# Fitting a nanobody to archease

Archease is a protein that assists RNA ligation, and our target is the version from the archaeal class Thermoprotei. The site in question combines a helix, bearing both acidic and hydrophobic side chains, with neighbouring loops and strands.

Target sequence: MRNSEVRHCGGFRFLEHMSDVYFEATGNSIEEVFEWAAKAMFETMTDTSKVKPLKEVIIEDEGIDLMNALYRWLEDLLIEYSANNMVFSKFKVEYVRQISNDRVVFKGRAWGEEFNPEIHEPRVEVKAVTYSLMEIGKKNNCWYARVVLDI

Starting nanobody: EVQLLESGGGEVQPGGSLRLSCAASGFTVSEKIVSWYRQAPGKQREWVSTITAGGRTKYAESVKGRFTISRDNAKNTLYLQMSSLRAEDTAVYYCATFSFSAPDDDNGNGLYWGQGTLVTVKP

A model of the two together, with the target as the first chain:
Amino acid sequence: MRNSEVRHCGGFRFLEHMSDVYFEATGNSIEEVFEWAAKAMFETMTDTSKVKPLKEVIIEDEGIDLMNALYRWLEDLLIEYSANNMVFSKFKVEYVRQISNDRVVFKGRAWGEEFNPEIHEPRVEVKAVTYSLMEIGKKNNCWYARVVLDI
Amino acid sequence: EVQLLESGGGEVQPGGSLRLSCAASGFTVSEKIVSWYRQAPGKQREWVSTITAGGRTKYAESVKGRFTISRDNAKNTLYLQMSSLRAEDTAVYYCATFSFSAPDDDNGNGLYWGQGTLVTVKP
Repeated sequence: MRNSEVRHCGGFRFLEHMSDVYFEATGNSIEEVFEWAAKAMFETMTDTSKVKPLKEVIIEDEGIDLMNALYRWLEDLLIEYSANNMVFSKFKVEYVRQISNDRVVFKGRAWGEEFNPEIHEPRVEVKAVTYSLMEIGKKNNCWYARVVLDI
Repeated sequence: EVQLLESGGGEVQPGGSLRLSCAASGFTVSEKIVSWYRQAPGKQREWVSTITAGGRTKYAESVKGRFTISRDNAKNTLYLQMSSLRAEDTAVYYCATFSFSAPDDDNGNGLYWGQGTLVTVKP
């Protein structure tokens, strides 16, 4: 007798917002939520299916809690976008780990290439990651996060 | 129209200090990621430092501990405080911000920047 149907928790969706971009990312773990949140952010800016995963960037950082860690994960990637002209299409978060009451450490990788407007559609510029309406939680055996991006 | 005007460069002895300024117009410096770059003679332009809208700062390994990026939001101005300067810091310094509407030229896809300010550290 099989009763082991695994619920699919991966992905993201855009939510309605008056002036900015608002999304929900879901995953089987907080690490997967970080991965899908990064995918949502770059999908906001360009068609990530056109971004070849040729160059790797490693992000290792920490926050004071889980929301701050997510914020810093996305912001560190936005820095790579802004400072190194990189767009990313593939993400892997190795860990998100609470090591004390006020420290959450994480390590992740992103793969992409230099932005080329002849290949990569310039959709919407993301100016900043925000805490506005940010949520992180667990619902129906899925981790989720909601994030507003300032555009 | 986005404009960035760098100033504060000059000659300095090794171990000396300078503060560079970048007056911004056409955008609010506290609302976007803004960065410093430099280009030494005969070399490619390289990233130096970044400050985010949230106020976080990052530095290239070669300048970490010696340079400090900051901003004055009332003046819409970005700063780079440089100390313990070395000969290899000699370069034209640029501030920059990314935008899809920036000119697509040899200076880098998606970046606005100004004319730069020359820093010369004597040998």

All structures and binding effects here come from computation, not experiment. Residues are numbered sequentially along each chain, without an antibody numbering scheme.

At the start, the nanobody's CDR1 and CDR2 loops meet the target helix around Glu75 and Ile79, while CDR3 reaches the target's Tyr81, Phe115 and Glu125. Each step applies script-chosen mutations to the working design, the best nanobody so far.

## 1. Phe100 to Tyr

Which way does binding move when CDR3's Phe100 becomes Tyr? The prediction shows no clear change.

Phe100 sits among the target's Met45, Tyr81, Phe115, Pro122, Val124 and Glu125. Tyrosine adds a hydrogen bond to the Met45 backbone but gives up packing on Met45, Tyr81 and Val124, plausibly an even trade. The starting design stays.

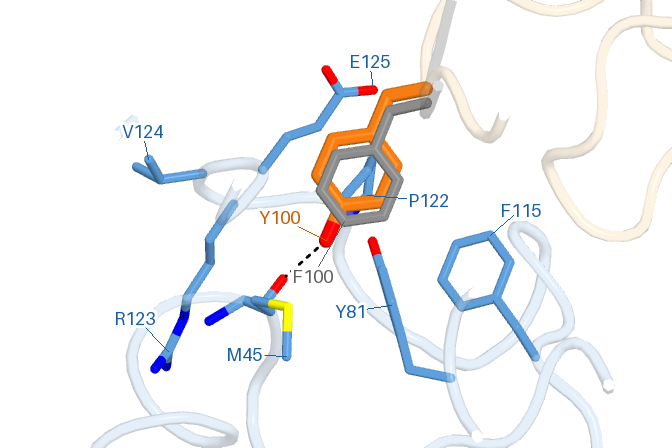
Phe100 to Tyr, with the old side chain gray, the new one orange and target residues, including Met45, Tyr81 and Phe115, blue. Here and below, any dashes link polar atoms that lie close in one sampled model; the text follows the consensus of the predictions, so the two can differ.

## 2. Phe98 to Tyr, Phe100 to Tyr, Leu111 to Phe

Do these CDR3 mutations help or hurt? They help predicted binding, and all three enter the working design.

Tyr98 trades contact with the target's Phe115 for a hydrogen bond to Asn85, and Tyr100 again bonds to the Met45 backbone. Where Leu111 met only Asn85, the broader Phe111 also covers the target's Ser82 and Ala83. The nanobody's Asp104 gains contact with Pro117 too. No single mutation can claim the gain.

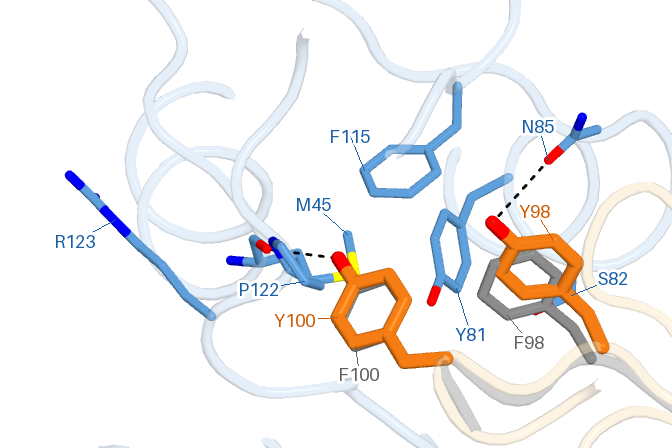
Phe100 to Tyr and Phe98 to Tyr, beside the target's Met45, Tyr81, Asn85 and Phe115.

## 3. Asn109 to Leu

Is Asn109 to Leu, in CDR3, better, worse or the same as the working design? Predicted binding is worse, so Asn109 stays.

Asparagine only grazes the target's Asn85 and Glu114, and leucine merely brushes Asn85 and the stretch from Phe115 to Pro117. Elsewhere, the nanobody's Thr50 and Asp104 lose their packing. A greasy side chain probably earns little where it cannot bury itself.

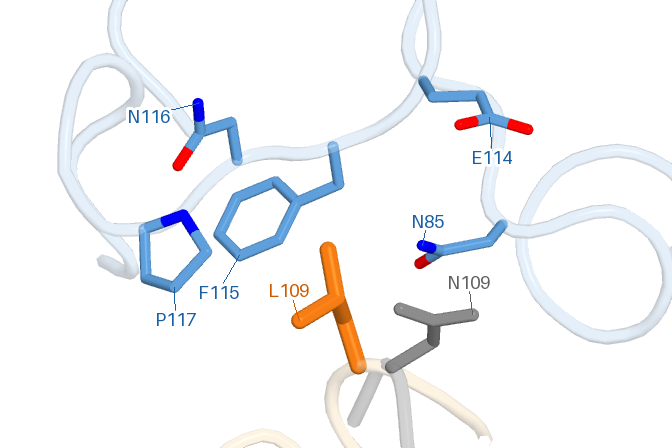
Asn109 to Leu, near the target's Asn85, Glu114, Phe115 and Pro117.

## 4. Lys32 to Glu, Ser101 to Glu, Pro103 to Ala

Do these mutations tighten or loosen the modelled complex? They loosen it and are dropped.

In CDR1, Glu32 swaps lysine's salt bridge with the target's Glu125 for one with Lys127. In CDR3, Glu101 finds no steady partner, Ala103 reaches the target's Phe115, and Asp104 leaves Pro117. Added negative charge near an acidic site may be the cost, though the contacts don't settle it.

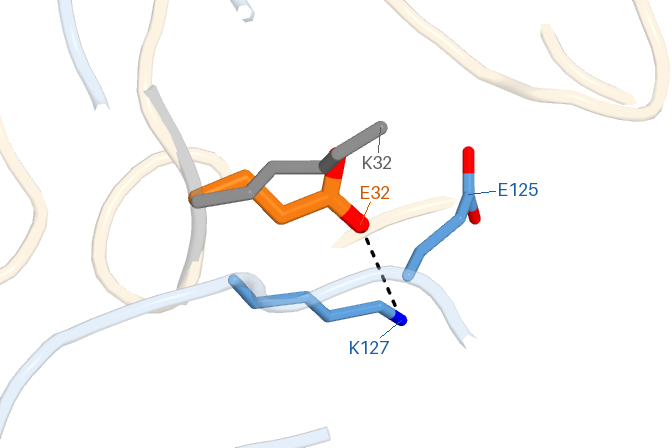
Lys32 to Glu, with the target's Glu125 and Lys127.

## 5. Lys32 to Gln, Thr50 to Ile

What does this pair mean for binding? It is predicted to be essentially unaltered, and the working design stands.

Gln32 still rests against the target's Lys127 but cannot form the salt bridge to Glu125. In CDR2, Ile50 meets the target's Ile79 as threonine did. The nanobody's Tyr100 gains hydrogen bonds to the backbone of Arg123 and Val124, while its Asp104 and Phe111 lose some packing. These shifts may cancel.

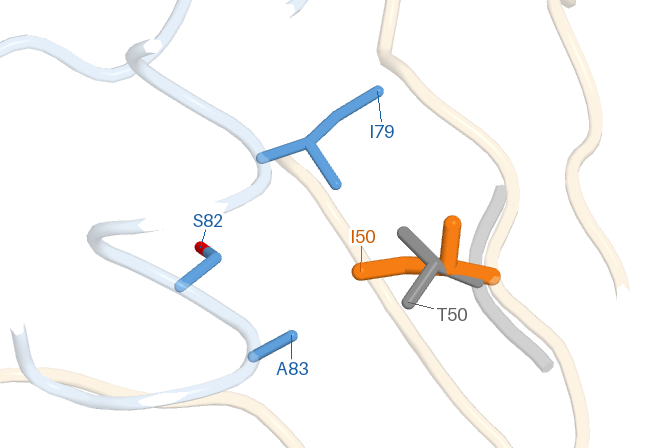
Thr50 to Ile, beside the target's Ile79, Ser82 and Ala83.

## 6. Ser35 to Leu, Tyr100 to Val

In which direction do these mutations take binding? Sharply downward in the prediction, so neither is kept.

The variant cannot be placed reliably on the target, leaving no new contacts to read. Valine may be too short to replace a ring that reached the target's Tyr81, Phe115 and Pro122. Leucine may also crowd the spot where CDR1's small Ser35 skimmed Ala83.

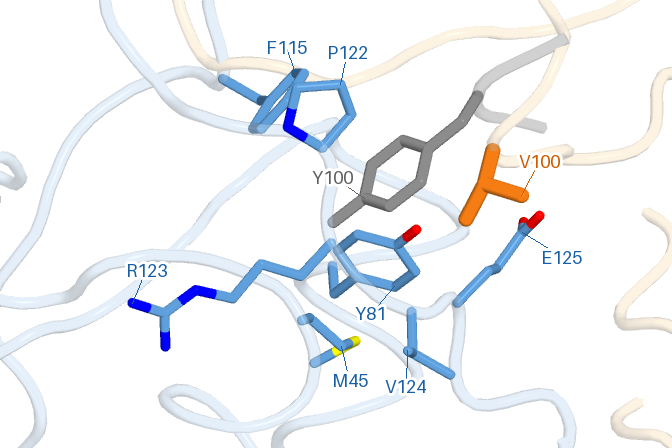
Tyr100 to Val, laid onto the earlier design's pose, with the target's Met45, Tyr81, Phe115 and Pro122.

## 7. Arg56 to Met, Tyr100 to Phe

Does this pair help or hurt? It hurts computed binding and is set aside.

Arg56, in CDR2, forms salt bridges with the target's Asp61, Glu75 and Asp76. Methionine lies against the same area but has no charge to offer. Phe100 loses the hydrogen bond to the target's Met45. Since Phe and Tyr were about equal in step 1, the missing arginine is the likelier cause.

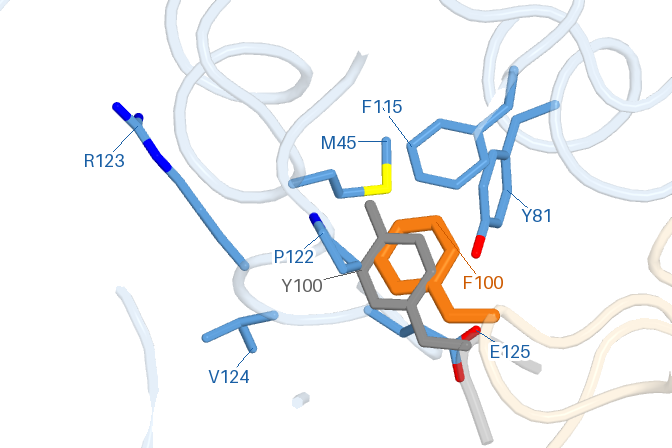
Tyr100 to Phe, among the target's Met45, Tyr81, Phe115 and Glu125.

## 8. Lys32 to Gln, Ser35 to Arg, Tyr100 to Thr

How does this variant compare with the working design? It is predicted to bind far worse and is discarded.

No dependable binding arrangement emerges. Threonine is probably too small to span the target's Tyr81, Phe115 and Pro122, and glutamine cannot keep lysine's salt bridge. As in step 6, though, position 35 also grows bulkier, so the causes remain entangled.

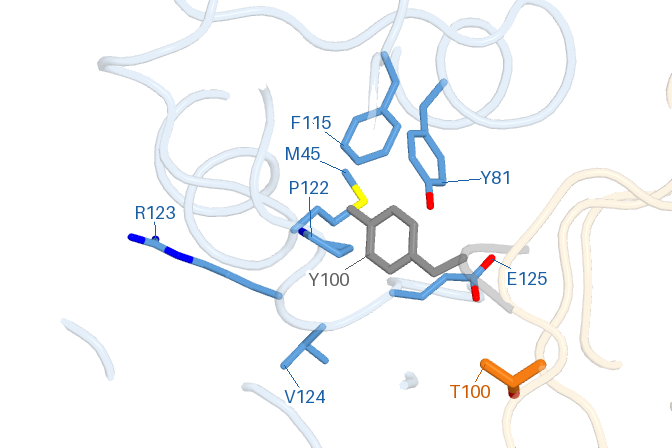
Tyr100 to Thr, laid onto the earlier design's pose, with the target's Tyr81, Phe115 and Pro122.

## 9. Lys32 to Asn, Tyr98 to Phe

Is the modelled complex tighter or looser with this pair? Tighter, and both mutations join the working design.

Phe98 gives up the hydrogen bond to the target's Asn85 but keeps its packing and adds Phe115, a natural partner for a nonpolar ring. Asn32 loses the Glu125 salt bridge and hardly reaches Lys127. That bridge therefore looks dispensable, although this step cannot divide the credit.

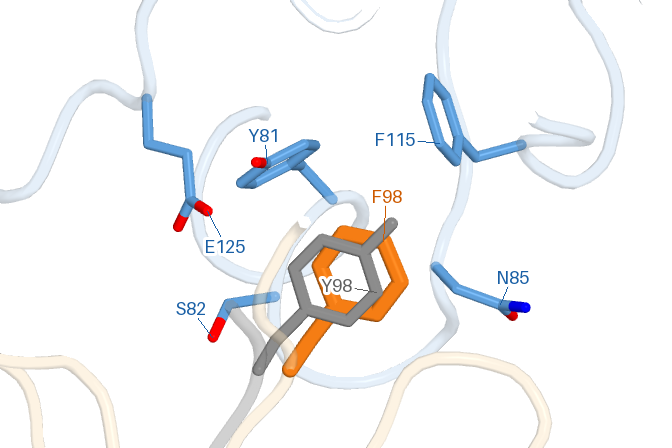
Tyr98 to Phe, with the target's Tyr81, Ser82, Asn85 and Phe115.

## 10. Ile33 to Met, Tyr100 to His, Ser101 to Glu

What is the consequence of this trio? Greatly reduced predicted binding, so none carries forward.

In CDR1, Met33 keeps isoleucine's contacts with the target's Leu78, Ile79 and Ser82. The smaller, more polar His100 holds on to Glu125 alone, abandoning Met45, Tyr81, Phe115 and Pro122. Glu101 makes no lasting contact, and the nanobody's Ser99 loses its hydrogen bond to Glu125. The lost packing at position 100 is the leading suspect.

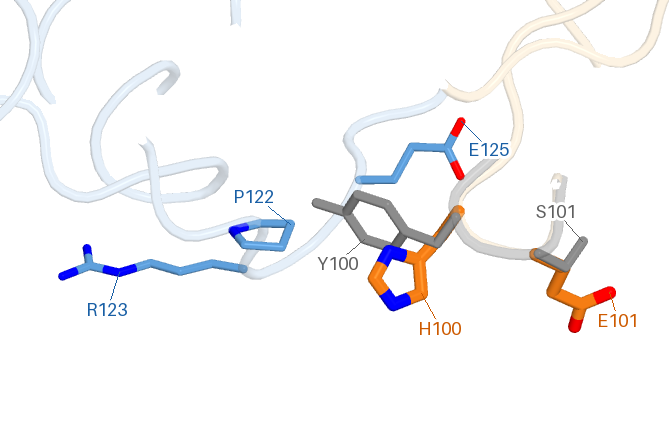
Tyr100 to His and Ser101 to Glu, with the old binder laid onto the new pose, near the target's Pro122, Arg123 and Glu125.

## 11. Phe98 to Tyr

Which way does binding go with Phe98 to Tyr alone? It deteriorates in the prediction, so Phe98 stays.

Tyrosine still meets the target's Tyr81, Ser82 and Asn85, but loses Phe115 and this time makes no hydrogen bond in return. An unpaired hydroxyl may be a burden here. The result suggests that Phe98 contributed in step 9, and that step 2 may have succeeded despite Tyr98.

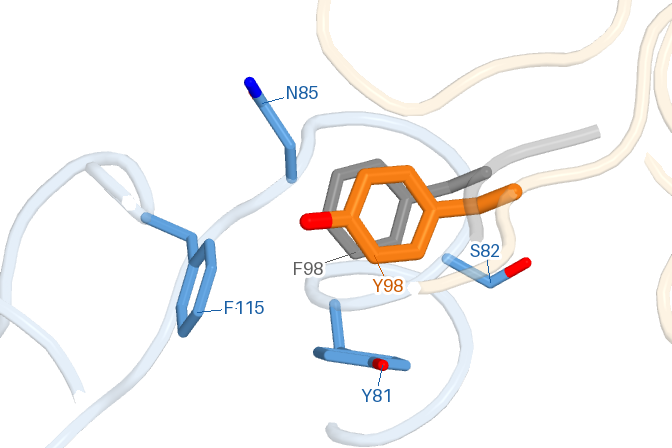
Phe98 to Tyr, beside the target's Tyr81, Ser82, Asn85 and Phe115.

## 12. Gly54 to Ser, Tyr100 to Ile

Are these mutations a help or a hindrance? A hindrance to predicted binding, and both are dropped.

In CDR2, Ser54 gains packing on the target's Tyr71 and a hydrogen bond to Glu75. Ile100 touches tyrosine's partners and adds Val124, but loses the hydrogen bond to Met45. Such plentiful contacts don't explain the decline. Perhaps a branched chain fits less snugly than a ring, or CDR2 needs glycine's flexibility.

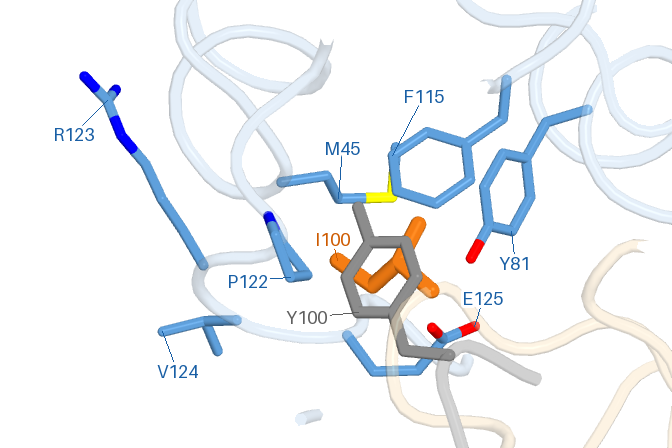
Tyr100 to Ile, among the target's Met45, Tyr81, Phe115 and Val124.

## 13. Arg56 to Asn

Is Arg56 to Asn better, worse or the same for binding? Far worse in the prediction, and Arg56 remains.

This mutation alone leaves the nanobody without a convincing position on the target. Short, neutral asparagine cannot reproduce the salt bridges to the target's Asp61, Glu75 and Asp76. Together with step 7, this points to arginine's charge and reach as an anchor.

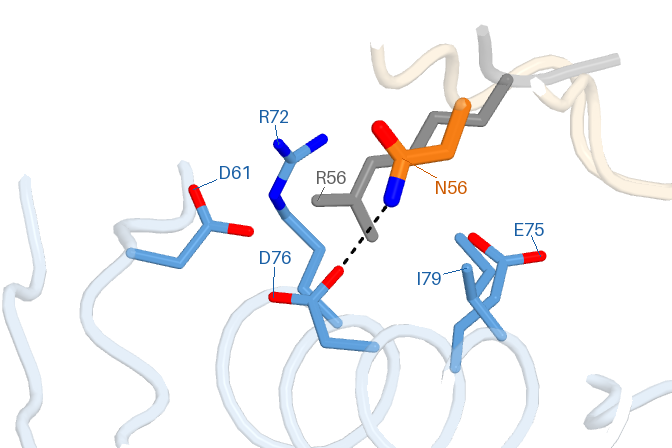
Arg56 to Asn, with the target's Asp61, Arg72, Glu75 and Asp76.

## 14. Phe98 to Tyr, Tyr100 to Arg, Asn109 to Asp

Do these CDR3 mutations tighten or loosen the modelled complex? They loosen it severely, and the working design is unchanged.

The variant's placement is too uncertain to assign contacts. Tyr98 was already unfavorable alone, and Arg100 would bring a charge among the target's largely hydrophobic Met45, Phe115 and Pro122. Both may contribute, while Asp109's share is unknown.

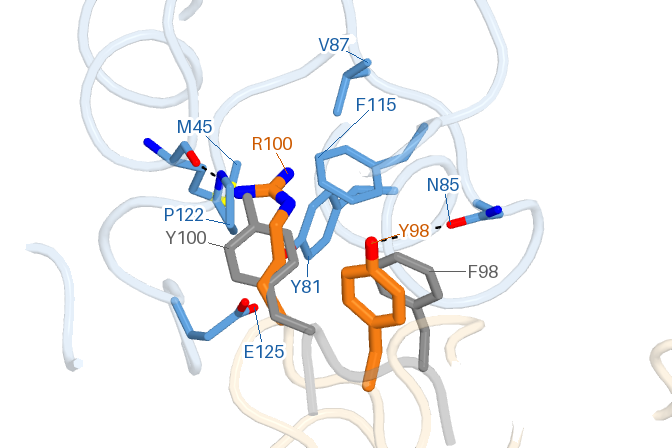
Tyr100 to Arg and Phe98 to Tyr, with the target's Met45, Tyr81, Asn85 and Phe115.

## 15. Pro103 to Tyr

What does Pro103 to Tyr do to binding? It enhances predicted binding and enters the working design.

Proline at this CDR3 position had no steady hold on the target. Tyrosine lies against the target's Phe115 and Pro117 and hydrogen bonds to the Phe115 backbone. The nanobody's Phe98 and Asp104 give up their respective contacts with those residues, but the new ring apparently more than compensates.

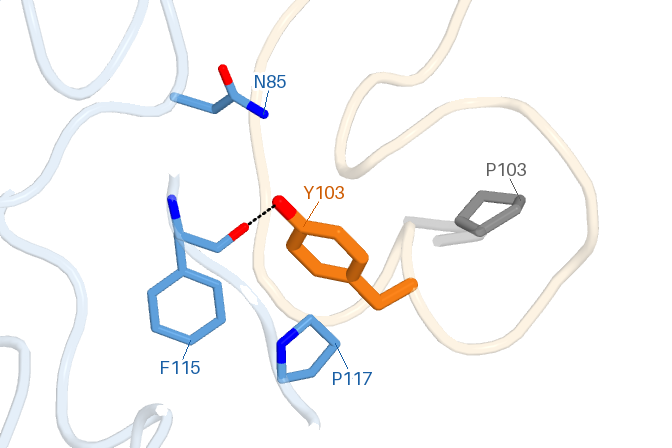
Pro103 to Tyr, near the target's Asn85, Phe115 and Pro117.

## What archease wants from a binder

The best design carries Lys32 to Asn, Phe100 to Tyr, Pro103 to Tyr and Leu111 to Phe. It is predicted to bind far better than the start, with a confidently modelled interface.

Final sequence: EVQLLESGGGEVQPGGSLRLSCAASGFTVSENIVSWYRQAPGKQREWVSTITAGGRTKYAESVKGRFTISRDNAKNTLYLQMSSLRAEDTAVYYCATFSYSAYDDDNGNGFYWGQGTLVTVKP

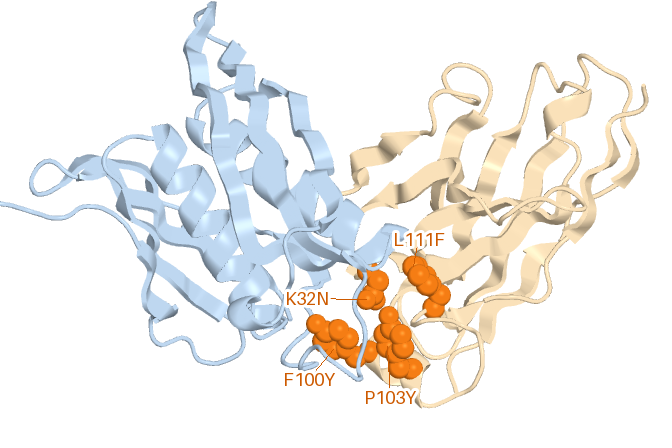
The whole final complex, with the target pale blue, the nanobody pale orange and side chains that differ from the start as orange spheres.

Along the helix, the predictions favor positive charge beside hydrophobic packing. The nanobody's Arg56 engages the target's Asp61, Glu75 and Asp76, supported by Lys58's salt bridge and Thr52's hydrogen bond, while its Ile33 covers Leu78 and Ile79.

In CDR3, they favor aromatic rings: Phe over Tyr at 98, Tyr or Phe at 100 against the target's Tyr81, Phe115 and Pro122, and Tyr at 103 against Phe115 and Pro117. Phe111 fits this pattern, though it was never tested alone.

The predictions argue against removing Arg56 or placing leucine at the lightly engaged position 109. Variants with other residues at 100, bulk at 35 or glutamate at 101 also fare poorly, but those mutations always came with others, so the warnings are less certain.